Engineer: The starting design is a nanobody against a pentapeptide repeat protein from Acinetobacter.

Target sequence: MNIKEKSLTKYRIDLRNDVVNILGPNLELNECEIISNCETEAIAIAGIKMNGGVFEQNRSLVNFNFEKAHFNNVLFKGNYIGCDFGDWDLEERSSISNCDFSLALLDGCRFLRCDPNYIQFPKWPCFTIISPCEARQYVLSRNWPEKIGVILSIYTDTDPECVAVTGDASRIAKKNRITLLELRELLLKIPNILIVD

Starting nanobody: QVQLQESGGGLVQAGGSLRLSCAASERSPSTYSMGWFRQAPGREREFLAQIPWFGGITYYAESVKDRTTISRDNAKNTVYLEMNNLNADDTGIYFCAASKRRRALKVEEYVYWGQGTQVTVSS

Co-folded model of the target and the binder:
């Protein structure tokens, strides 16, 4: 599906995985629903502005770059693995504000060049480190269970344009054979940690 | 600031295999996606393979996917490229590169590059 150079209001847009779907350039979506059944290879964002509405993934989205897009007041649903929300390059003119991720599962996802105070982050067992590069010295100076320390050192090893990183404590706890409660106690020691219940 | 150093190039016989390594400096954030590219004489630099740091998924150029493997060892901060069943068209300079983007299949999406290592395939 190729949609460009128009403004849509209260439309449902279904994206199928059997074609590369191109959204933009100059596409404005107001109170629209994007329902995606796509893997990363089937979606290209080429310049959108989305105000209100829902972006929903019916299949896990892996390593997708949510760039060349302005998201304002959007509800995100589904599972997102290794995705970036925002843009490393100011010339791409991406933005994200007033967006709600409380119904999404994010694992290893980063938020770029936005104000984290205007983002509703996913609930526990997801956790978010705000300004992760500022937490790095604390993470490196502390004794952690071995693989947990490696993961946290990776999450905090980023440029300042990454304003938040969100991980899935369930996956980390399972991989490291510790309980979620034990992992939560360790995470709460991080000075920039945000856990939403 | 990522510094990248390729090794393992040289002369290989047709039908043989190449095994390249890319060592990243201590300041190579583990959150970069790592890729391999090559440039044959008189041609543009082409994408071969990418491994993001997260998700366990690797990406390959269609032309080489059936004989190529990319892998990484995060403890050694090293990325590997293995390619089998080489032929003369595989001759060129092989480059390791790093991108801030999670999925990046184009040359312009990579910001840090190694110096390259020459691979020459003889009959």
């Amino acid at each position: 599906m190729n949609i460009k150079e128009k403004s849509l209001t209260k439309y449902r847009i279904d994206l199928r995985n059997d074609v590369v779907n191109i959204l933009g350039p100059n596409l404005e979506l107001n109170e629209c629903e994007i329902i995606s059944n796509c893997e990363t290879e089937a979606i290209a964002i080429a310049g959108i502005k989305m105000n209100g509405g829902v972006f929903e993934q019916n299949r896990s989205l892996v390593n997708f770059n949510f760039e060349k897009a302005h998201f304002n007041n959007v509800l995100f649903k589904g599972n997102y693995i290794g995705c970036d929300f925002g843009d490393w390059d100011l010339e791409e003119r991406s933005s994200i504000s007033n967006c709600d991720f409380s119904l999404a599962l994010l694992d290893g996802c980063r938020f770029l060049r936005c104000d984290p105070n205007y983002i509703q982050f996913p609930k526990w067992p997801c956790f978010t480190i705000i300004s992760p590069c500022e937490a790095r010295q604390y993470v490196l100076s502390r004794n952690w269970p071995e693989k947990i320390g490696v993961i946290l050192s990776i999450y905090t090893d980023t440029d300042p344009e990454c304003v938040a990183v969100t991980g899935d404590a369930s996956r980390i706890a399972k991989k490291n054979r510790i309980t979620l409660l034990e992992l939560r106690e360790l995470l709460l020691k991080i000075p920039n940690i945000l856990i939403v219940d | 600031q990522v510094q990248l150093q390729e090794s393992g190039g040289g002369l290989v016989q047709a039908g043989g295999s190449l095994r390249l390594s890319c060592a990243a400096s201590e300041r190579s954030p583990s959150t970069y996606s790592m890729g391999w590219f090559r440039q044959a004489p008189g041609r543009e630099r082409e994408f071969l393979a990418q491994i993001p740091w997260f998700g366990g998924i690797t990406y390959y150029a269609e032309s080489v996917k059936d004989r190529t493997t990319i892998s990484r060892d995060n403890a050694k901060n090293t990325v590997y490229l293995e390619m089998n069943n080489l032929n003369a068209d595989d001759t060129g300079i092989y480059f390791c590169a790093a991108s801030k983007r999670r999925r990046a299949l184009k040359v312009e999406e990579y910001v840090y590059w190694g110096q390259g290592t020459q691979v020459t395939v003889s009959s």

How does it sit?

Analyst: Structures and binding outcomes here are all computed, with nothing measured. Numbering runs sequentially along each chain, without an antibody scheme.

In the nanobody's CDR1, P29 and T31 meet the target's loop residue D157. In CDR2, W53 rests on helical I154 and Y155, F54 lies around G82 and G108, and P52, I57 and Y59 meet V62 and N63. In CDR3, K100, R101 and R102 form salt bridges with the target's D159, E67 and D84 respectively, while R103 lies against E41 and N63.

Engineer: What does K100R do in CDR3?

Analyst: It ranks better and becomes the running best. Like lysine, arginine packs on the target's W88, pairs with D159 and hydrogen-bonds through its backbone to W88 and R110. It also reaches E161, so its broader charged group probably suits this acidic patch. The binder's T31 gives up its hydrogen bond to D157.

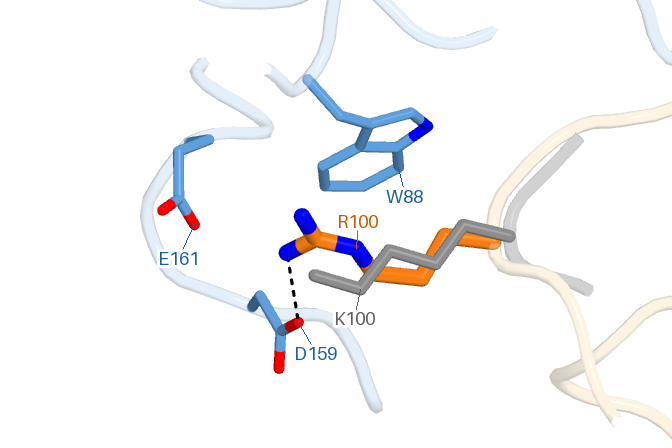
K100R beside target W88, D159 and E161, with the old side chain gray, the new one orange and target residues blue. Only one of the repeated predictions is pictured each time, with dashes for its possible hydrogen bonds; the text follows the consensus of the predictions, so the two can differ.

Engineer: And S30R+Y59R+R103Y, one mutation in each CDR?

Analyst: That mutant ranks far worse. R30 gains a backbone hydrogen bond to the target's D157, and R59 a salt bridge with E41. But Y103 packs on T40 instead of E41 and lacks arginine's backbone-to-backbone bond with N63. That loss may outweigh the gains, though the mutations cannot be separated.

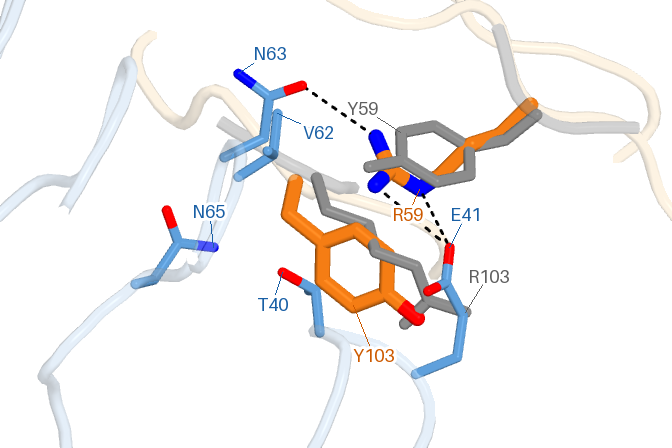
R103Y and Y59R with target T40, E41, V62, N63 and N65.

Engineer: How does F54R+Y59H fare in CDR2?

Analyst: It ranks far worse, with no reliable placement on the target. F54 had packed against the target's I81, G82, D107 and G108, while Y59 made only glancing contact. Burying a charge there could be costly, but without a trustworthy pose that is conjecture.

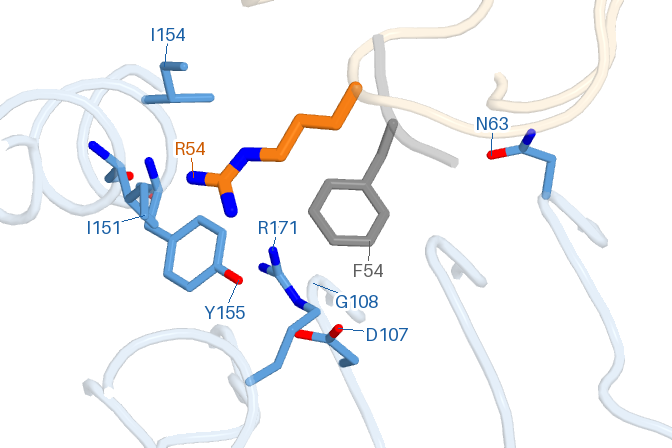
F54R laid onto the earlier design's pose, with target N63, D107, G108, I151, I154, Y155 and R171.

Engineer: What about I57E+R102Y+R103Y?

Analyst: This also ranks far worse, and the complex is too uncertain to read. In the running best, I57 packs on the target's V62, R102 pairs with D84 and hydrogen-bonds to the backbones of G82 and G108, and R103 holds N63 and N65. Tyrosine cannot reproduce R102's salt bridge, a plausible cost, though any of the mutations could contribute.

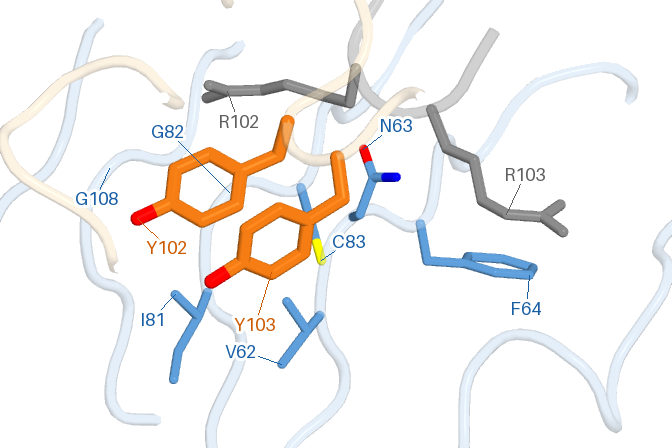
R102Y and R103Y with target V62, N63, F64, I81, G82, C83 and G108.

Engineer: Suppose R103G is the only mutation.

Analyst: The mutant ranks far worse. Arginine packed on the target's E41 and made backbone hydrogen bonds to N63 and N65; glycine keeps no lasting contact. Neighbouring R102 also stops packing on D84, and new CDR1 contacts do not compensate. Glycine's flexibility probably loosens this stretch of CDR3, showing how even backbone bonds can depend on the side chain.

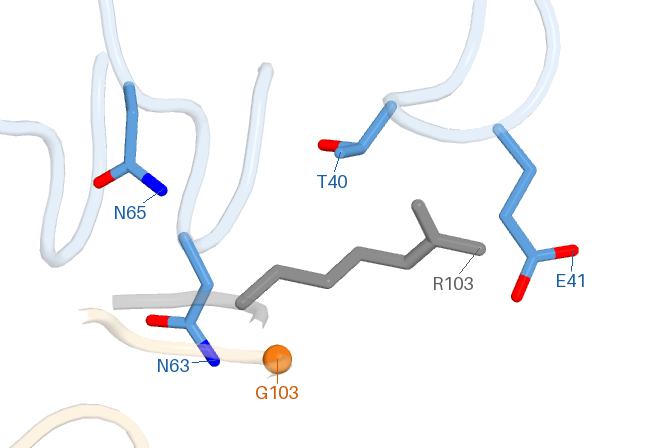
R103G with target T40, E41, N63 and N65.

Engineer: Where does S28F+P52G+Y59D land?

Analyst: It ranks worse than the running best. F28 finds no stable partner, G52 loses proline's packing on the target's N63, and D59 puts a negative charge near E41. The binder's R103 also loses its E41 packing and its backbone bond with N63. Lost packing and repulsion are both reasonable suspects.

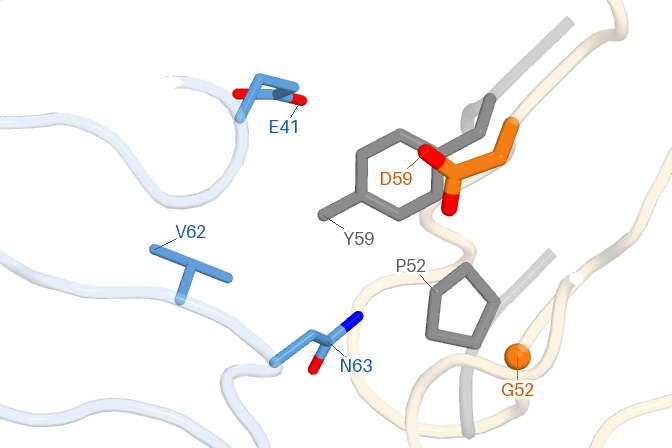
Y59D and P52G with target E41, V62 and N63.

Engineer: And the adjacent CDR2 pair, P52L+W53Y?

Analyst: Together they rank worse. Leucine still packs on the target's N63, but tyrosine keeps only I154, where tryptophan also reached R110. Nearby, the binder's F54 comes off G82 and I57 off V62. CDR2 seems to fit less snugly, though I cannot say which mutation is responsible.

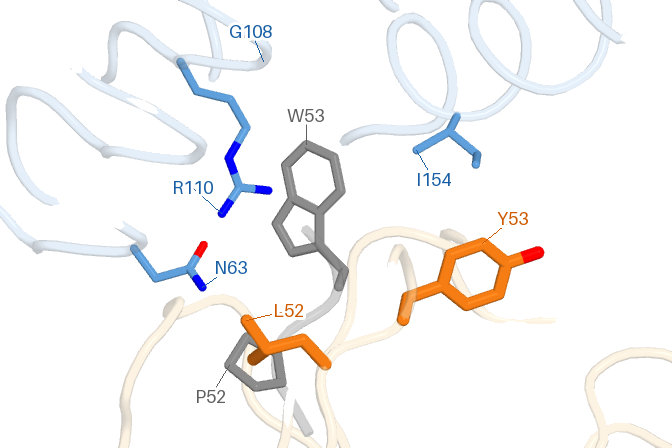
W53Y and P52L with target N63, G108, R110 and I154.

Engineer: What happens with R100M?

Analyst: It ranks far worse. Methionine still packs on the target's W88, but the salt bridges to D159 and E161 vanish, along with the backbone bonds to W88 and R110. Since lysine and arginine both do better, this position appears to need positive charge as well as length.

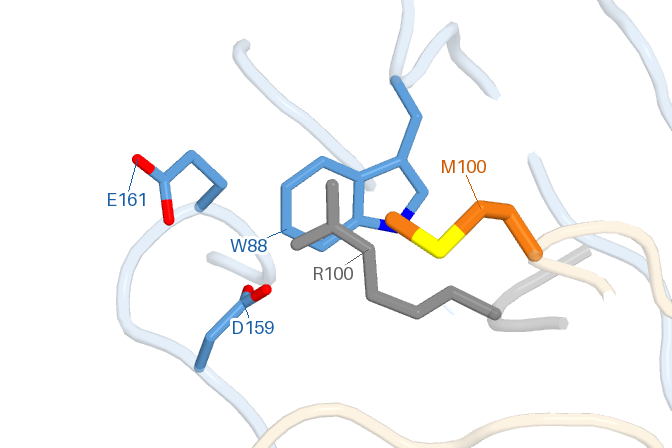
R100M with target W88, D159 and E161.

Engineer: How about T31D+G55N+I57N, across CDR1 and CDR2?

Analyst: This combination ranks better and is carried forward. T31 packed on the target's D157; D31 instead forms a salt bridge and a backbone bond with R110, packs on T158 and hydrogen-bonds to the backbone of D159, despite their like charges. N55 adds a hydrogen bond to N63, and the binder's S30 now bonds to D157. N57 gives up isoleucine's packing on V62, and P52 and F54 lose some packing too. The new polar contacts plausibly outweigh those losses, but the credit belongs to the set.

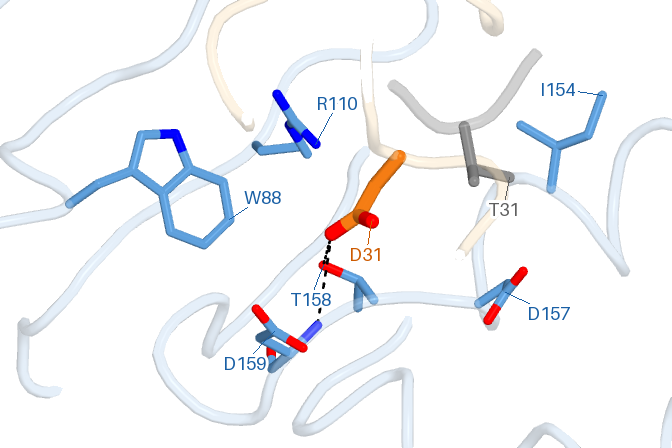
T31D with target W88, R110, I154, D157, T158 and D159.

Engineer: From there, what does P52I give?

Analyst: It ranks better, making it the new running best. Proline had come to only graze the target's N63, whereas isoleucine packs against it. The binder's N57 gains a hydrogen bond to N63 and D31 settles on W88, although W53 leaves I154 and R100 loses E161. A branched side chain may fill this spot better. Leucine also touched N63, but it came with W53Y in an earlier design, so the two are not directly comparable.

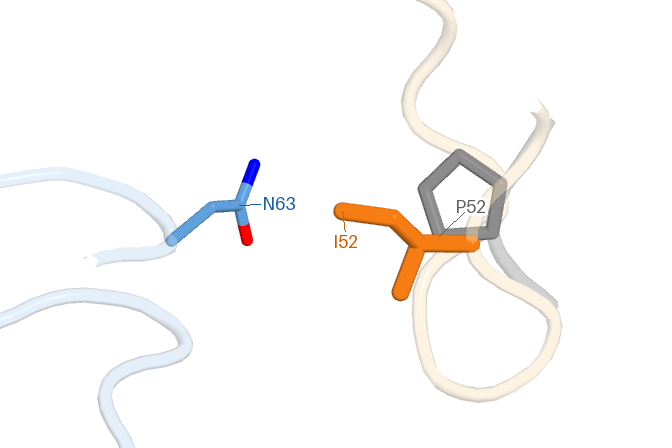
P52I with target N63.

Engineer: And R103P in CDR3?

Analyst: It ranks far worse, yielding no dependable pose. Arginine packed on the target's T40, E41 and N63 and bonded through its backbone to N63 and N65. Proline has no backbone NH to donate and restricts the loop's shape, either of which could disrupt that pairing.

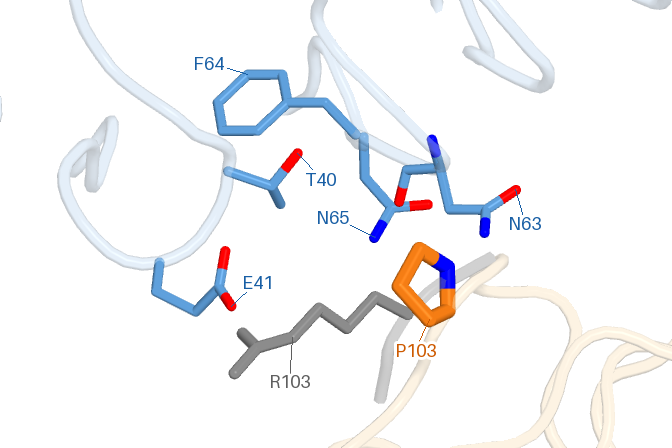
R103P laid onto the earlier design's pose, with target T40, E41, N63, F64 and N65.

Engineer: What comes of R27K+F54R+R102T?

Analyst: The mutant ranks far worse, and the nanobody shifts on the target. K27 lacks arginine's salt bridge with D159. R54 merely brushes D89, where phenylalanine packed on G108, R110, I154 and Y155. T102 ends up by W88 and R110, abandoning D84 and the backbones of G82 and G108, while R101 comes off N65 and E67. Threonine looks too short to do R102's job, but the other mutations may share the blame.

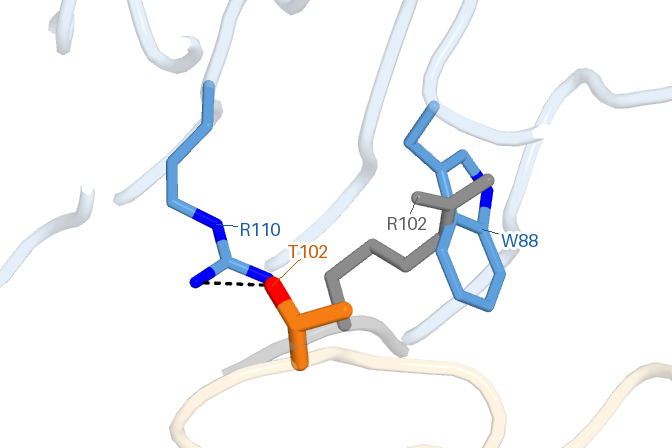
R102T with target W88 and R110, the old binder laid onto the new pose.

Engineer: How does F54Q+E109K compare?

Analyst: It ranks better and takes over as the running best. Glutamine keeps phenylalanine's packing on the target's G108, I154 and Y155, though not R110. In CDR3, E109 had no persistent contact, while K109 forms a salt bridge with the target's E67. N57 loses its bond to N63. The charge reversal is an appealing explanation, but neither mutation is tested alone.

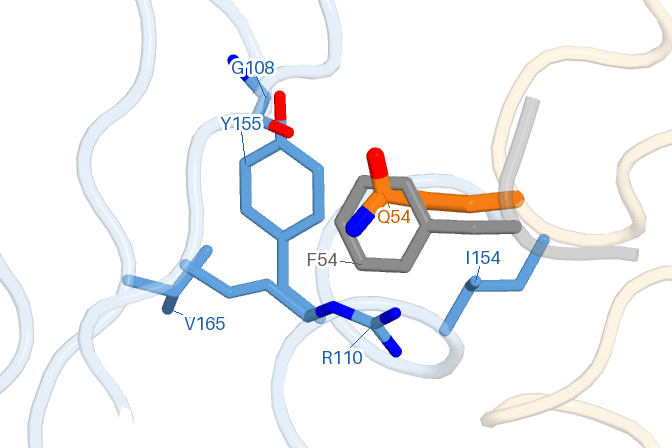
F54Q with target G108, R110, I154, Y155 and V165.

Engineer: What about S28T in CDR1?

Analyst: That ranks worse. Serine hydrogen-bonds to the target's D157, while threonine hardly meets it, perhaps because the added methyl group turns the hydroxyl away. D31 also stops packing on W88. R100 gains salt bridges with D89 and E161, so extra charge pairs do not guarantee a better rank.

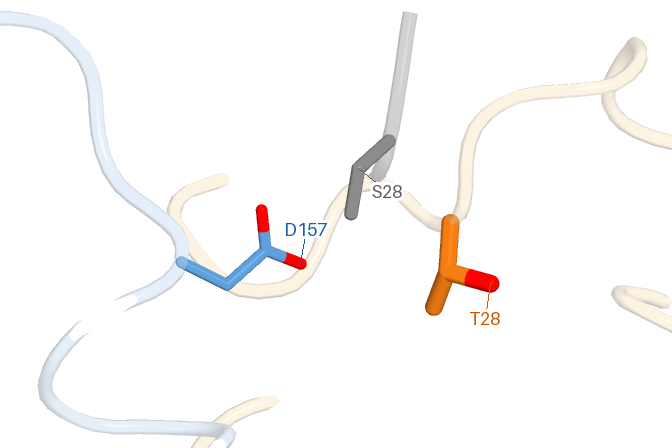
S28T with target D157.

Engineer: And Q54I in CDR2?

Analyst: It ranks worse than glutamine. Isoleucine keeps the target's I154 and Y155 but loses G108, which both glutamine and phenylalanine reach, so shape may matter more here than hydrophobicity. In CDR1, S28 loses its bond to D157, and D31 its W88 packing and its bond to D159. New salt bridges from R101 to D89 and R103 to E41 do not make up the difference.

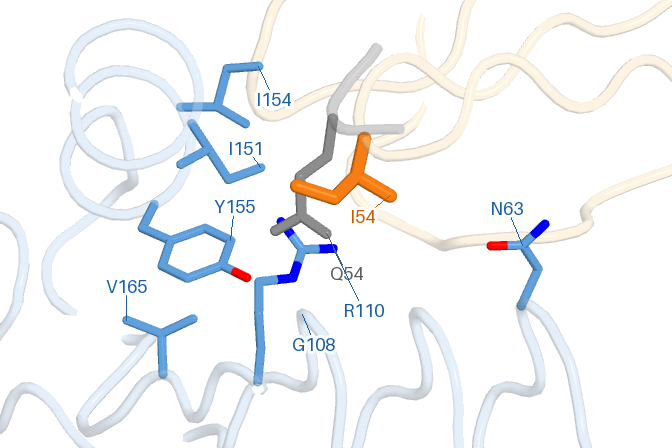
Q54I with target N63, G108, R110, I151, I154, Y155 and V165.

Engineer: Which design comes out best overall?

Analyst: The one carrying T31D+P52I+F54Q+G55N+I57N+K100R+E109K. It ranks far better than the start and its predicted interface is confident, although real binding remains unknown.

Final nanobody: QVQLQESGGGLVQAGGSLRLSCAASERSPSDYSMGWFRQAPGREREFLAQIIWQNGNTYYAESVKDRTTISRDNAKNTVYLEMNNLNADDTGIYFCAASRRRRALKVEKYVYWGQGTQVTVSS

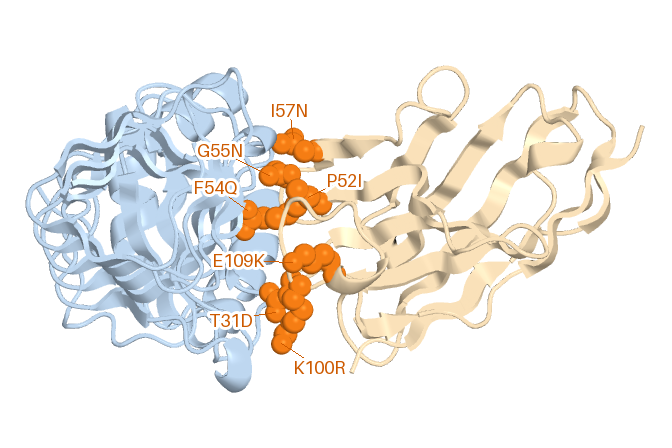
The whole final complex, with the target pale blue, the binder pale orange and side chains that differ from the start as orange spheres.

Engineer: So what does this target want from a binder?

Analyst: The predictions favor a positively charged CDR3: R100 against the target's W88 and D159, R101 and K109 at E67, R102 at D84 and the nearby backbone, and R103 bonding through its own backbone to N63 and N65. Single mutations support positions 100 and 103 most directly.

In CDR1, they favor small polar side chains, with S28 and S30 bonding to the target's D157 and D31 pairing with R110. In CDR2, they favor isoleucine at 52 and hydrogen-bonding side chains at 55 and 59 around the target's N63, plus an uncharged residue at 54 that spans G108, I154 and Y155.

They argue against methionine at 100, glycine or proline at 103, threonine at 28 and isoleucine at 54. Arginine at 54, an acid at 59, tyrosine at 103 and replacing R102 also look unfavorable, though only on evidence from combined mutations. Above all, the predictions favor preserving the hydrogen bonds that seat the loops, since new salt bridges repeatedly fail to offset their loss.